Scientist: The target is RWD domain-containing protein 1 from Schistosoma, possibly just one domain of it. The site spans helices and nearby loops, mixing hydrophobic and acidic side chains.

The target sequence is MSVEDCENELLALESIYEDKYQLVQTTPRRKIKVNLNGQSDDSLSTKVRCQLLFELTSNYPNKPPKYQILKPENLSDEDISDINIIINEVIERSLGFVMLFDILTEVQEKLDSICSKILIRQRNEAKENEKLYN

The starting design, a 76-residue minibinder, is SAEELAELEAKLAVVQQMLANFEATHGGDYNGAAEALAKTTDPKRRKELEDAMHRYETYRDMLRDAIAKYEEKIAQ

Predicted complex (target, then binder):
């Protein structure tokens, strides 16, 4: 995978993520920040969010990017642990190939799943409360 | 504005060329991997072929998504 493929990935991410994508730093190493929001229908008021900060090492993608999960909202410690596992699994299978899009896609899918679980839990709690007071 | 539209069209052309170059460079290897996968029963070799095909598909789909975003903005 060439240096050109890394540049192409960043250009594509800028297009795909629009205002959610930020080039935070160019030198000495590129840092990219992407805001991710779990998708839910209009009935879920709880916002499931985080930011992924990537630092591209000098030998990316032959070496893994450094990453941080920033500003988690409505994510439990278990959720964050799962996200770390997901990111490391993508890194392991992708060394030598640009991987930021894969990472972002997998984490987005996890956030969507968490939204679904929160909605189900809230509906179940509402049903149990009705039984208790009726 | 005409300036904003011209900029979007230039970016679209760049990403379209990136996709064309990528497929021209790697499409033969992708097709070869698919043909080999149809004939291979060794689990380790099958996983190697599947991983290679996945990497190609992922990168191609990333570029397709970028193109779709530019086309959407231009249509507006």
């Amino acid at each position: 995978m060439s240096v050109e493929d890394c540049e192409n990935e960043l250009l594509a991410l800028e297009s795909i993520y629009e205002d959610k994508y930020q080039l935070v730093q160019t030198t000495p190493r590129r840092k990219i920040k992407v805001n991710l929001n779990g998708q839910s229908d209009d009935s879920l008021s709880t916002k499931v969010r985080c930011q992924l900060l990537f630092e591209l090492t000098s030998n990316y993608p032959n070496k893994p990017p450094k990453y941080q999960i920033l500003k988690p909202e409505n994510l439990s410690d278990e959720d964050i642990s799962d996200i770390n596992i997901i990111i490391n699994e993508v890194i392991e299978r992708s060394l030598g190939f640009v991987m930021l899009f894969d990472i972002l896609t997998e984490v987005q899918e996890k956030l969507d799943s968490i939204c679904s679980k929160i909605l189900i839990r809230q509906r179940n709690e509402a049903k149990e409360n009705e039984k208790l007071y009726n | 504005s005409a300036e904003e539209l011209a900029e979007l069209e230039a970016k679209l052309a760049v990403v379209q060329q990136m996709l064309a170059n990528f497929e021209a460079t790697h499409g033969g290897d992708y097709n070869g991997a698919a043909e080999a996968l149809a004939k291979t029963t060794d689990p380790k070799r099958r996983k190697e072929l599947e991983d290679a095909m996945h990497r190609y598909e992922t990168y191609r789909d990333m570029l397709r998504d970028a193109i779709a975003k530019y086309e959407e903005k231009i249509a507006q």

Colleague: All structures and outcomes here are predictions, with none measured by experiment. The binder mainly uses its second helix, with Met62 against target Glu9, Ala12 and Phe101.

Scientist: What's the predicted binding outcome of p.Arg55Lys/p.Asp65His?

Colleague: No meaningful shift. In the second helix, Lys55 keeps arginine's contact with target Phe97, adds Ser94 and hydrogen-bonds to Arg93's backbone. His65 touches target Ile16 as aspartate did, while binder Lys69 loses that contact. The start remains the working design.

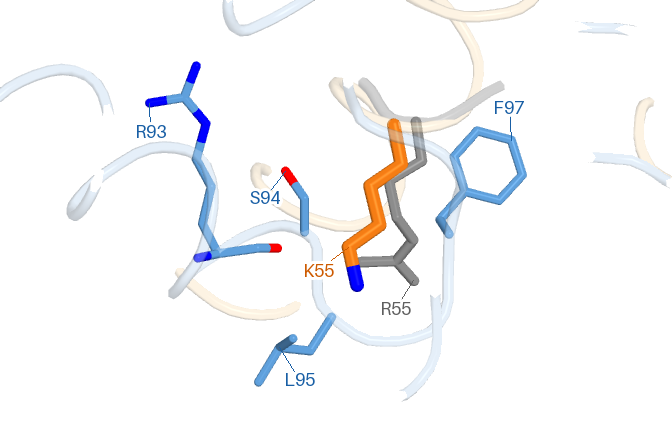
The p.Arg55Lys swap, old side chain gray and new orange, with target Arg93, Ser94 and Phe97 in blue. These views use one predicted model apiece and draw its polar contacts as dashes; the description keeps to bonds found in a majority of the models.

Scientist: Would p.Arg55Met be expected to help or hurt the interaction?

Colleague: Neither, really, so arginine stays. Methionine still lies against target Phe97 and also reaches Ser94. I infer that a long hydrocarbon stretch matters more here than charge.

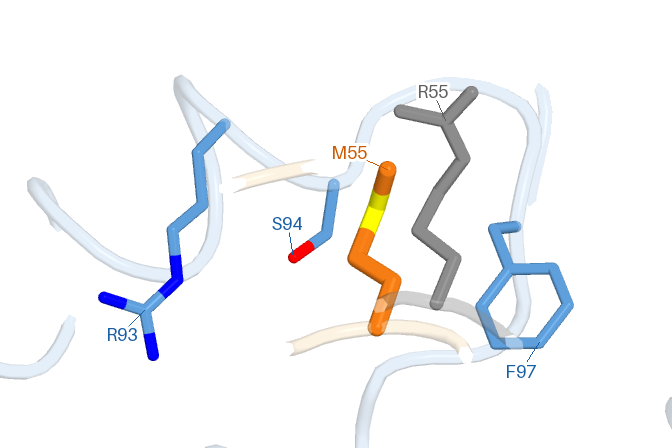
The p.Arg55Met swap near target Arg93, Ser94 and Phe97.

Scientist: Would the p.Tyr59His mutant be preferred over the working design?

Colleague: No; neither is predicted to bind better. Tyrosine, in the second helix, rests on target Val98, whereas histidine meets Thr105 and Gln108 in a different pose. The tie therefore doesn't show that histidine can do tyrosine's job.

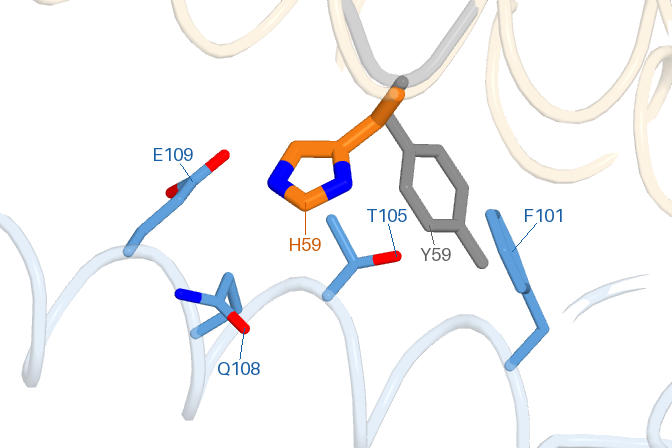
The p.Tyr59His swap near target Thr105 and Gln108, with the old binder laid onto the new pose.

Scientist: The p.Tyr70Trp mutant and the working design bind about equally in the model. True or false?

Colleague: False; the mutant is predicted to bind worse. Tyr70, late in the second helix, lies against target Ser15, but with tryptophan the placement becomes uncertain. The larger ring may fit poorly.

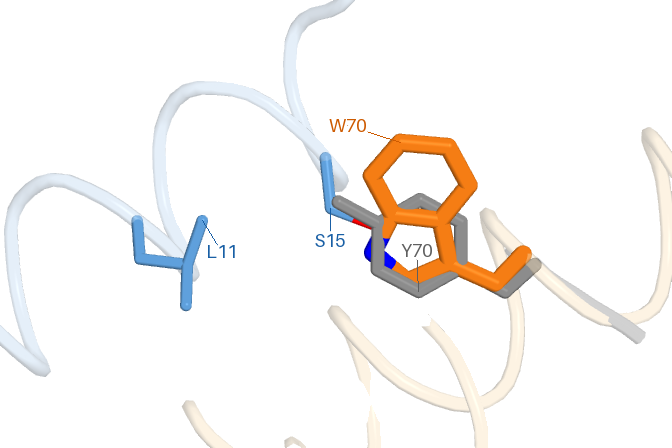
The p.Tyr70Trp swap near target Leu11 and Ser15, overlaid on the earlier pose.

Scientist: Following p.Met18Leu, how does predicted binding compare?

Colleague: It's far better, and this becomes the working design. In the first helix, methionine touches target Asn8 and Leu11, while leucine touches only Asn8. Contacts don't explain the gain; perhaps the less flexible leucine steadies the binder's helices.

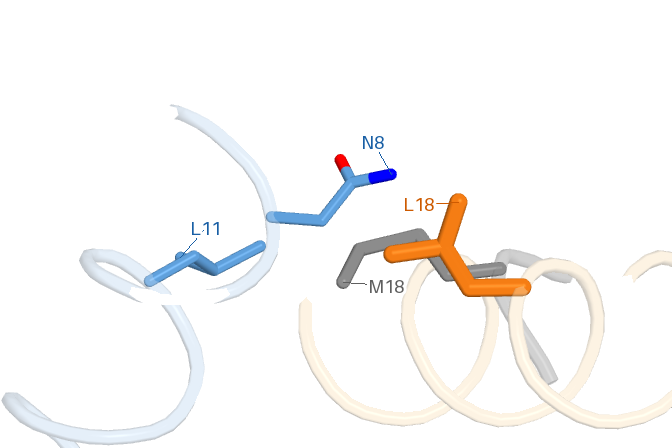
The p.Met18Leu swap beside target Asn8 and Leu11.

Scientist: Can you assess whether p.Tyr59Trp/p.Lys73Asp makes a better or worse binder?

Colleague: A far worse one, by prediction, with no reliable pose. Tyr59 had covered target Val98, and Lys73, near the binder's end, formed a salt bridge with target Glu18. Aspartate could repel that glutamate and tryptophan could crowd its site, but their effects can't be separated.

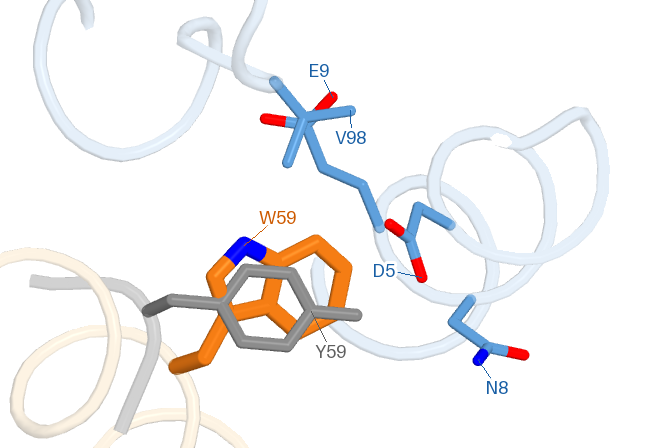
The p.Tyr59Trp swap near target Asn8, Glu9 and Val98.

Scientist: What's the computed outcome of p.Ala66Tyr?

Colleague: A large reduction. Ala66, in the second helix, nestles against target Ala12 and Ile16, its backbone hydrogen-bonding to Ser15. Tyrosine ends up in another pose, against target Phe101, Asp102 and Thr105, hydrogen-bonding to Asp102 and Glu106. The original spot probably lacks room for a ring.

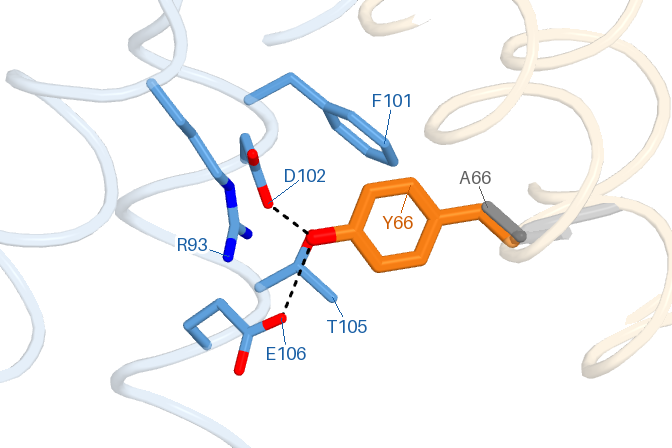
The p.Ala66Tyr swap near target Phe101, Asp102, Thr105 and Glu106, with the old binder laid onto the new pose.

Scientist: With binder Leu18 now in place, would p.Tyr59His help or hurt?

Colleague: It's predicted to hurt badly. Tyrosine's contact with target Val98 gives way to an unsettled pose. A swap that ties on one background can cost a lot on a better one.

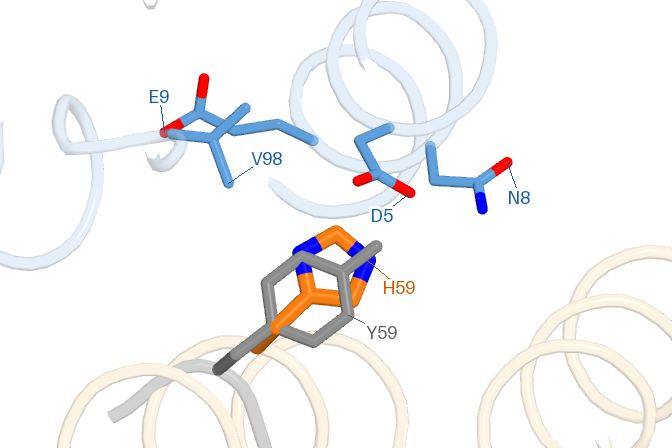
The p.Tyr59His swap near target Asp5, Asn8 and Val98.

Scientist: Would p.Tyr59Asn be preferred for engaging the target?

Colleague: No, the working design is predicted to bind far better. The mutant has no dependable placement. Small, polar asparagine presumably can't cover hydrophobic target Val98 as tyrosine does.

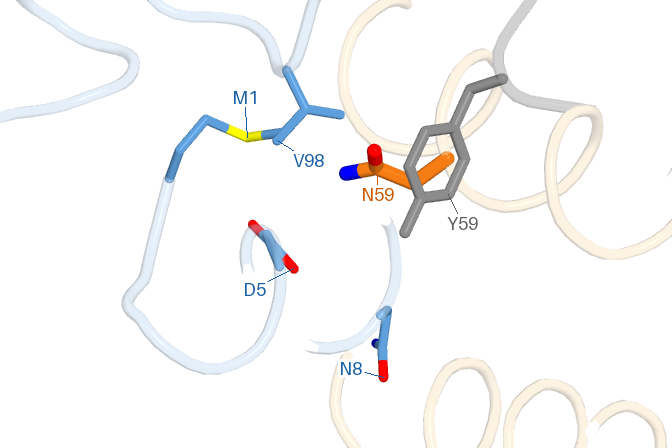
The p.Tyr59Asn swap near target Met1, Asn8 and Val98.

Scientist: True or false: p.Tyr59His/p.Lys69Tyr leaves predicted binding about equal?

Colleague: False; it's far worse, and the pose is uncertain. Besides replacing the tyrosine on target Val98, this removes Lys69, which touched target Ser15 and Ile16 and paired with Glu18. His59 alone already costs heavily, so Tyr69's share is unknown.

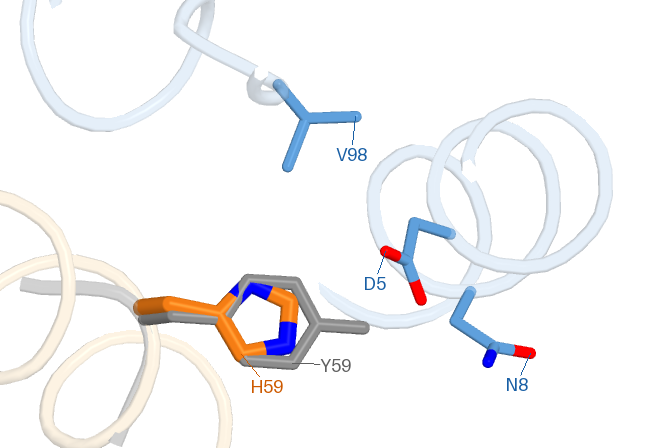
The p.Tyr59His swap near target Asp5, Asn8 and Val98, overlaid on the earlier pose.

Scientist: After p.Thr58Ile, how does the binder compare?

Colleague: It's predicted to bind better and becomes the working design. Both side chains touch target Phe101 and Asp102 from the second helix, and binder His54 now leans on Asp102 too. Trading a hydroxyl for more hydrocarbon likely suits the phenylalanine ring.

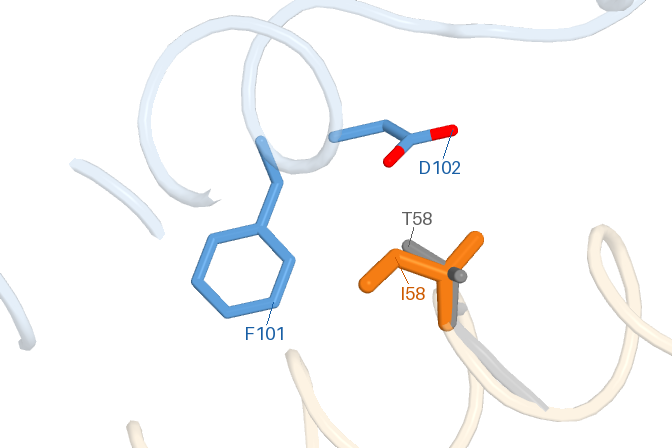
The p.Thr58Ile swap beside target Phe101 and Asp102.

Scientist: Does p.Tyr59Val give a better or worse binder in the model?

Colleague: A far worse one. The pose changes, taking position 59 from target Val98 to Ala12, Ser15 and Ile16. Hydrophobicity alone seems insufficient; tyrosine's reach and shape may matter.

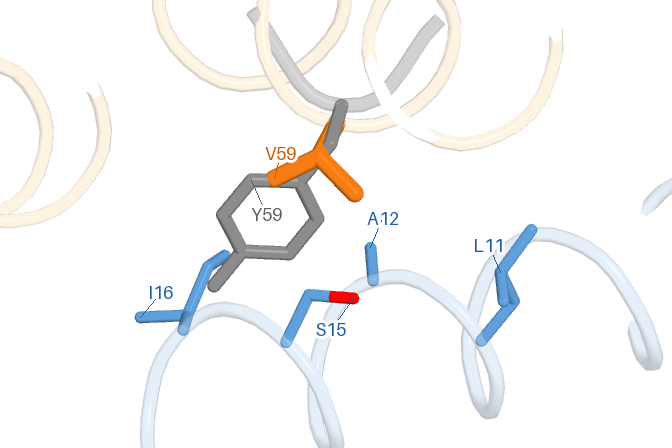
The p.Tyr59Val swap near target Ala12, Ser15 and Ile16, with the old binder laid onto the new pose.

Scientist: What's the predicted outcome of p.Ala66Arg?

Colleague: A large reduction, with no convincing pose. Alanine's close fit against target Ala12 and Ile16 probably can't accommodate a long, charged side chain.

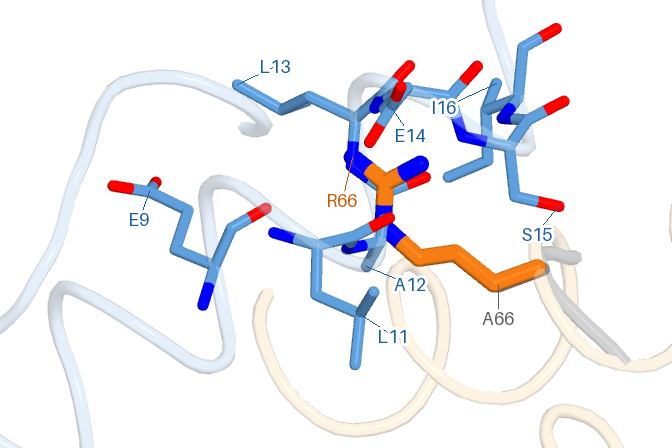
The p.Ala66Arg swap near target Ala12, Ser15 and Ile16, overlaid on the earlier pose.

Scientist: Would p.Ala33Leu/p.Tyr70Arg help or hurt?

Colleague: Hurt greatly, the prediction says. Binder position 33 makes no lasting target contact either way. Arg70 keeps tyrosine's contact with target Ser15 and adds a hydrogen bond, but binder His54 loses its hydrogen bonds to target Arg93 and Asp102 and its packing against Asp102. Either swap could be responsible.

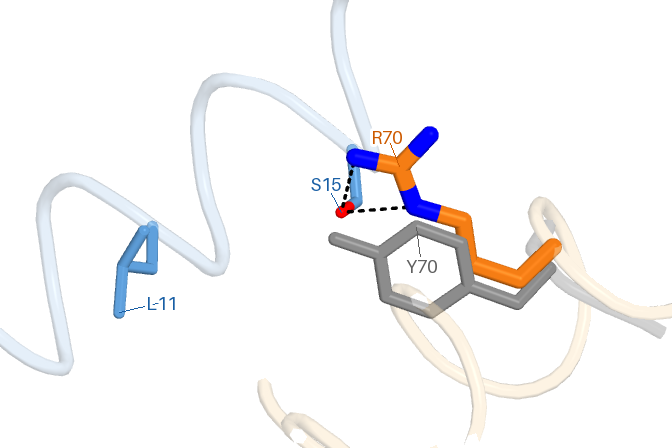
The p.Tyr70Arg swap beside target Leu11 and Ser15.

Scientist: Would p.Tyr70Leu be preferred over the working design?

Colleague: No; their predicted binding is similar, so tyrosine stays. Leucine still meets target Ser15, suggesting a ring isn't essential. Elsewhere, binder His54 and Lys73 stop packing against target Asp102 and Glu18 respectively, and Ala66 loses its backbone bond to Ser15, without evident cost.

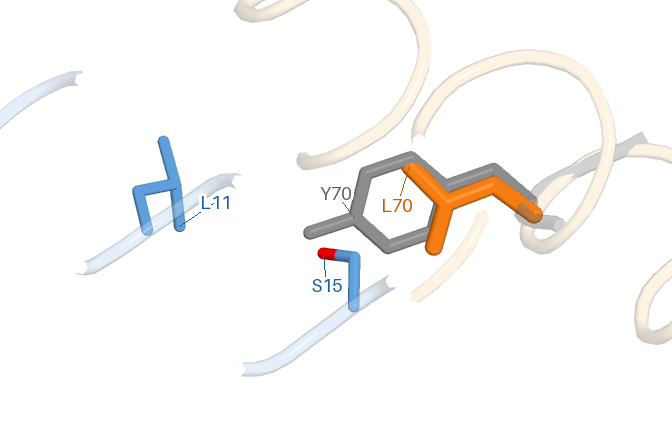
The p.Tyr70Leu swap beside target Leu11 and Ser15.

Scientist: The p.Ala66Ile mutant binds about as well as the working design. True or false?

Colleague: False; it's predicted to bind far worse and finds no clear pose. Isoleucine might seem suited to alanine's target neighbors, Ala12 and Ile16. With tyrosine and arginine also costly, though, size looks like the limit.

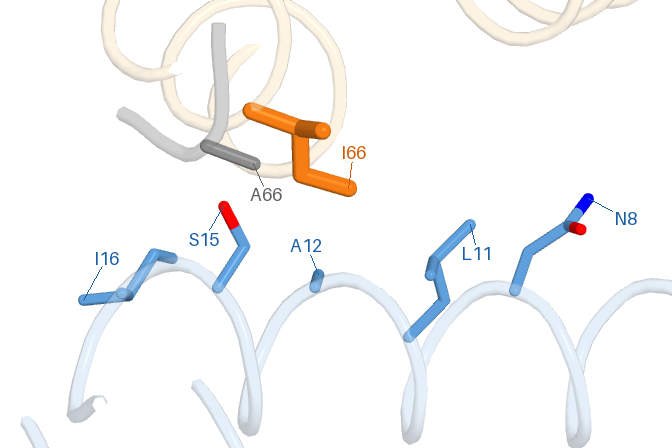
The p.Ala66Ile swap near target Ala12, Ser15 and Ile16, overlaid on the earlier pose.

Scientist: Following p.Leu18Phe/p.Lys73Leu, how does modelled binding compare?

Colleague: It's far worse, and the placement is unreliable. A bulkier ring replaces the leucine touching target Asn8, and Leu73 can't maintain lysine's salt bridge to target Glu18. Crowding, lost charge or both could explain it.

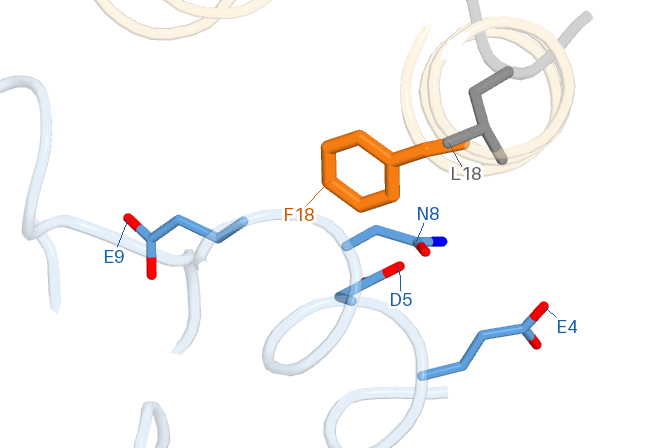
The p.Leu18Phe swap near target Asp5, Asn8 and Glu9.

Scientist: Can you assess whether p.Val14Arg/p.Asp61Leu makes a better or worse binder?

Colleague: A better one, by prediction, so both swaps are kept. In the first helix, Val14 only grazed target Leu11; arginine lies against it and hydrogen-bonds to Asn8. In the second, Asp61 hardly reached target Phe101, whereas leucine sits against the ring. Longer reach and a hydrophobic match are both plausible reasons, but neither swap is tested alone.

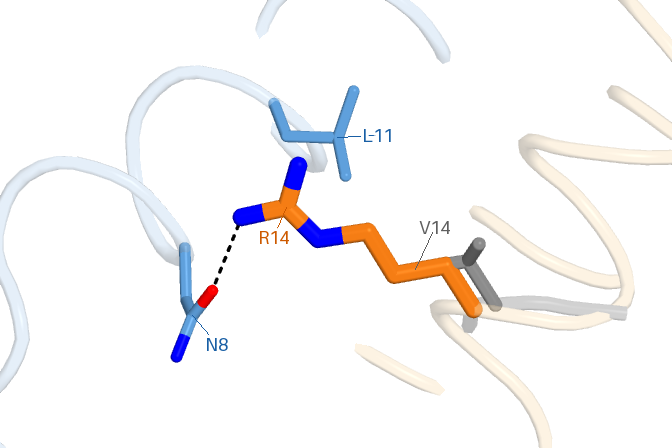
The p.Val14Arg swap beside target Asn8 and Leu11.

Scientist: Which design comes out best overall?

Colleague: The one carrying p.Val14Arg/p.Met18Leu/p.Thr58Ile/p.Asp61Leu. It has a confidently modelled interface and is predicted to bind far better than the start.

Its sequence is SAEELAELEAKLARVQQLLANFEATHGGDYNGAAEALAKTTDPKRRKELEDAMHRYEIYRLMLRDAIAKYEEKIAQ

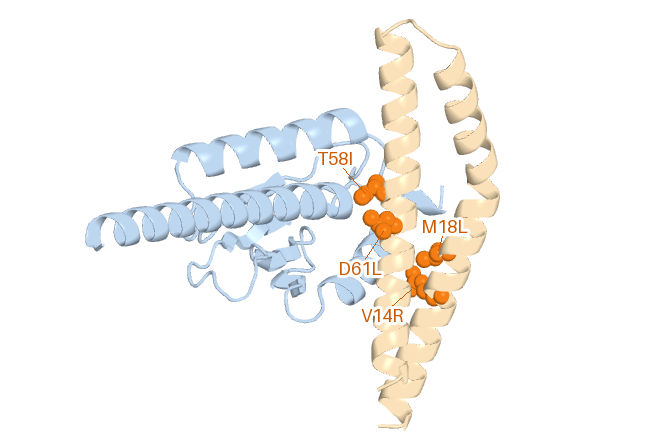
The final complex, target pale blue and binder pale orange, with side chains that differ from the start as orange spheres.

Scientist: So what does this target want from a binder?

Colleague: The predictions favor hydrophobic side chains around target Phe101: binder Ile58, the unchanged Met62 and possibly Leu61. They favor Tyr59 on target Val98, and small Ala66 against target Ala12 and Ile16. In the first helix, they favor Leu18 by target Asn8, with Arg14 possibly helping.

Binder Lys69 and Lys73 offer positive charge to target Glu18, though neither is swapped alone, and His54 hydrogen-bonds to target Arg93 and Asp102. Binder position 55 appears to accept long side chains, charged or not, and position 70 takes tyrosine or leucine. The predictions argue against enlarging Ala66, replacing Tyr59 or putting tryptophan at 70.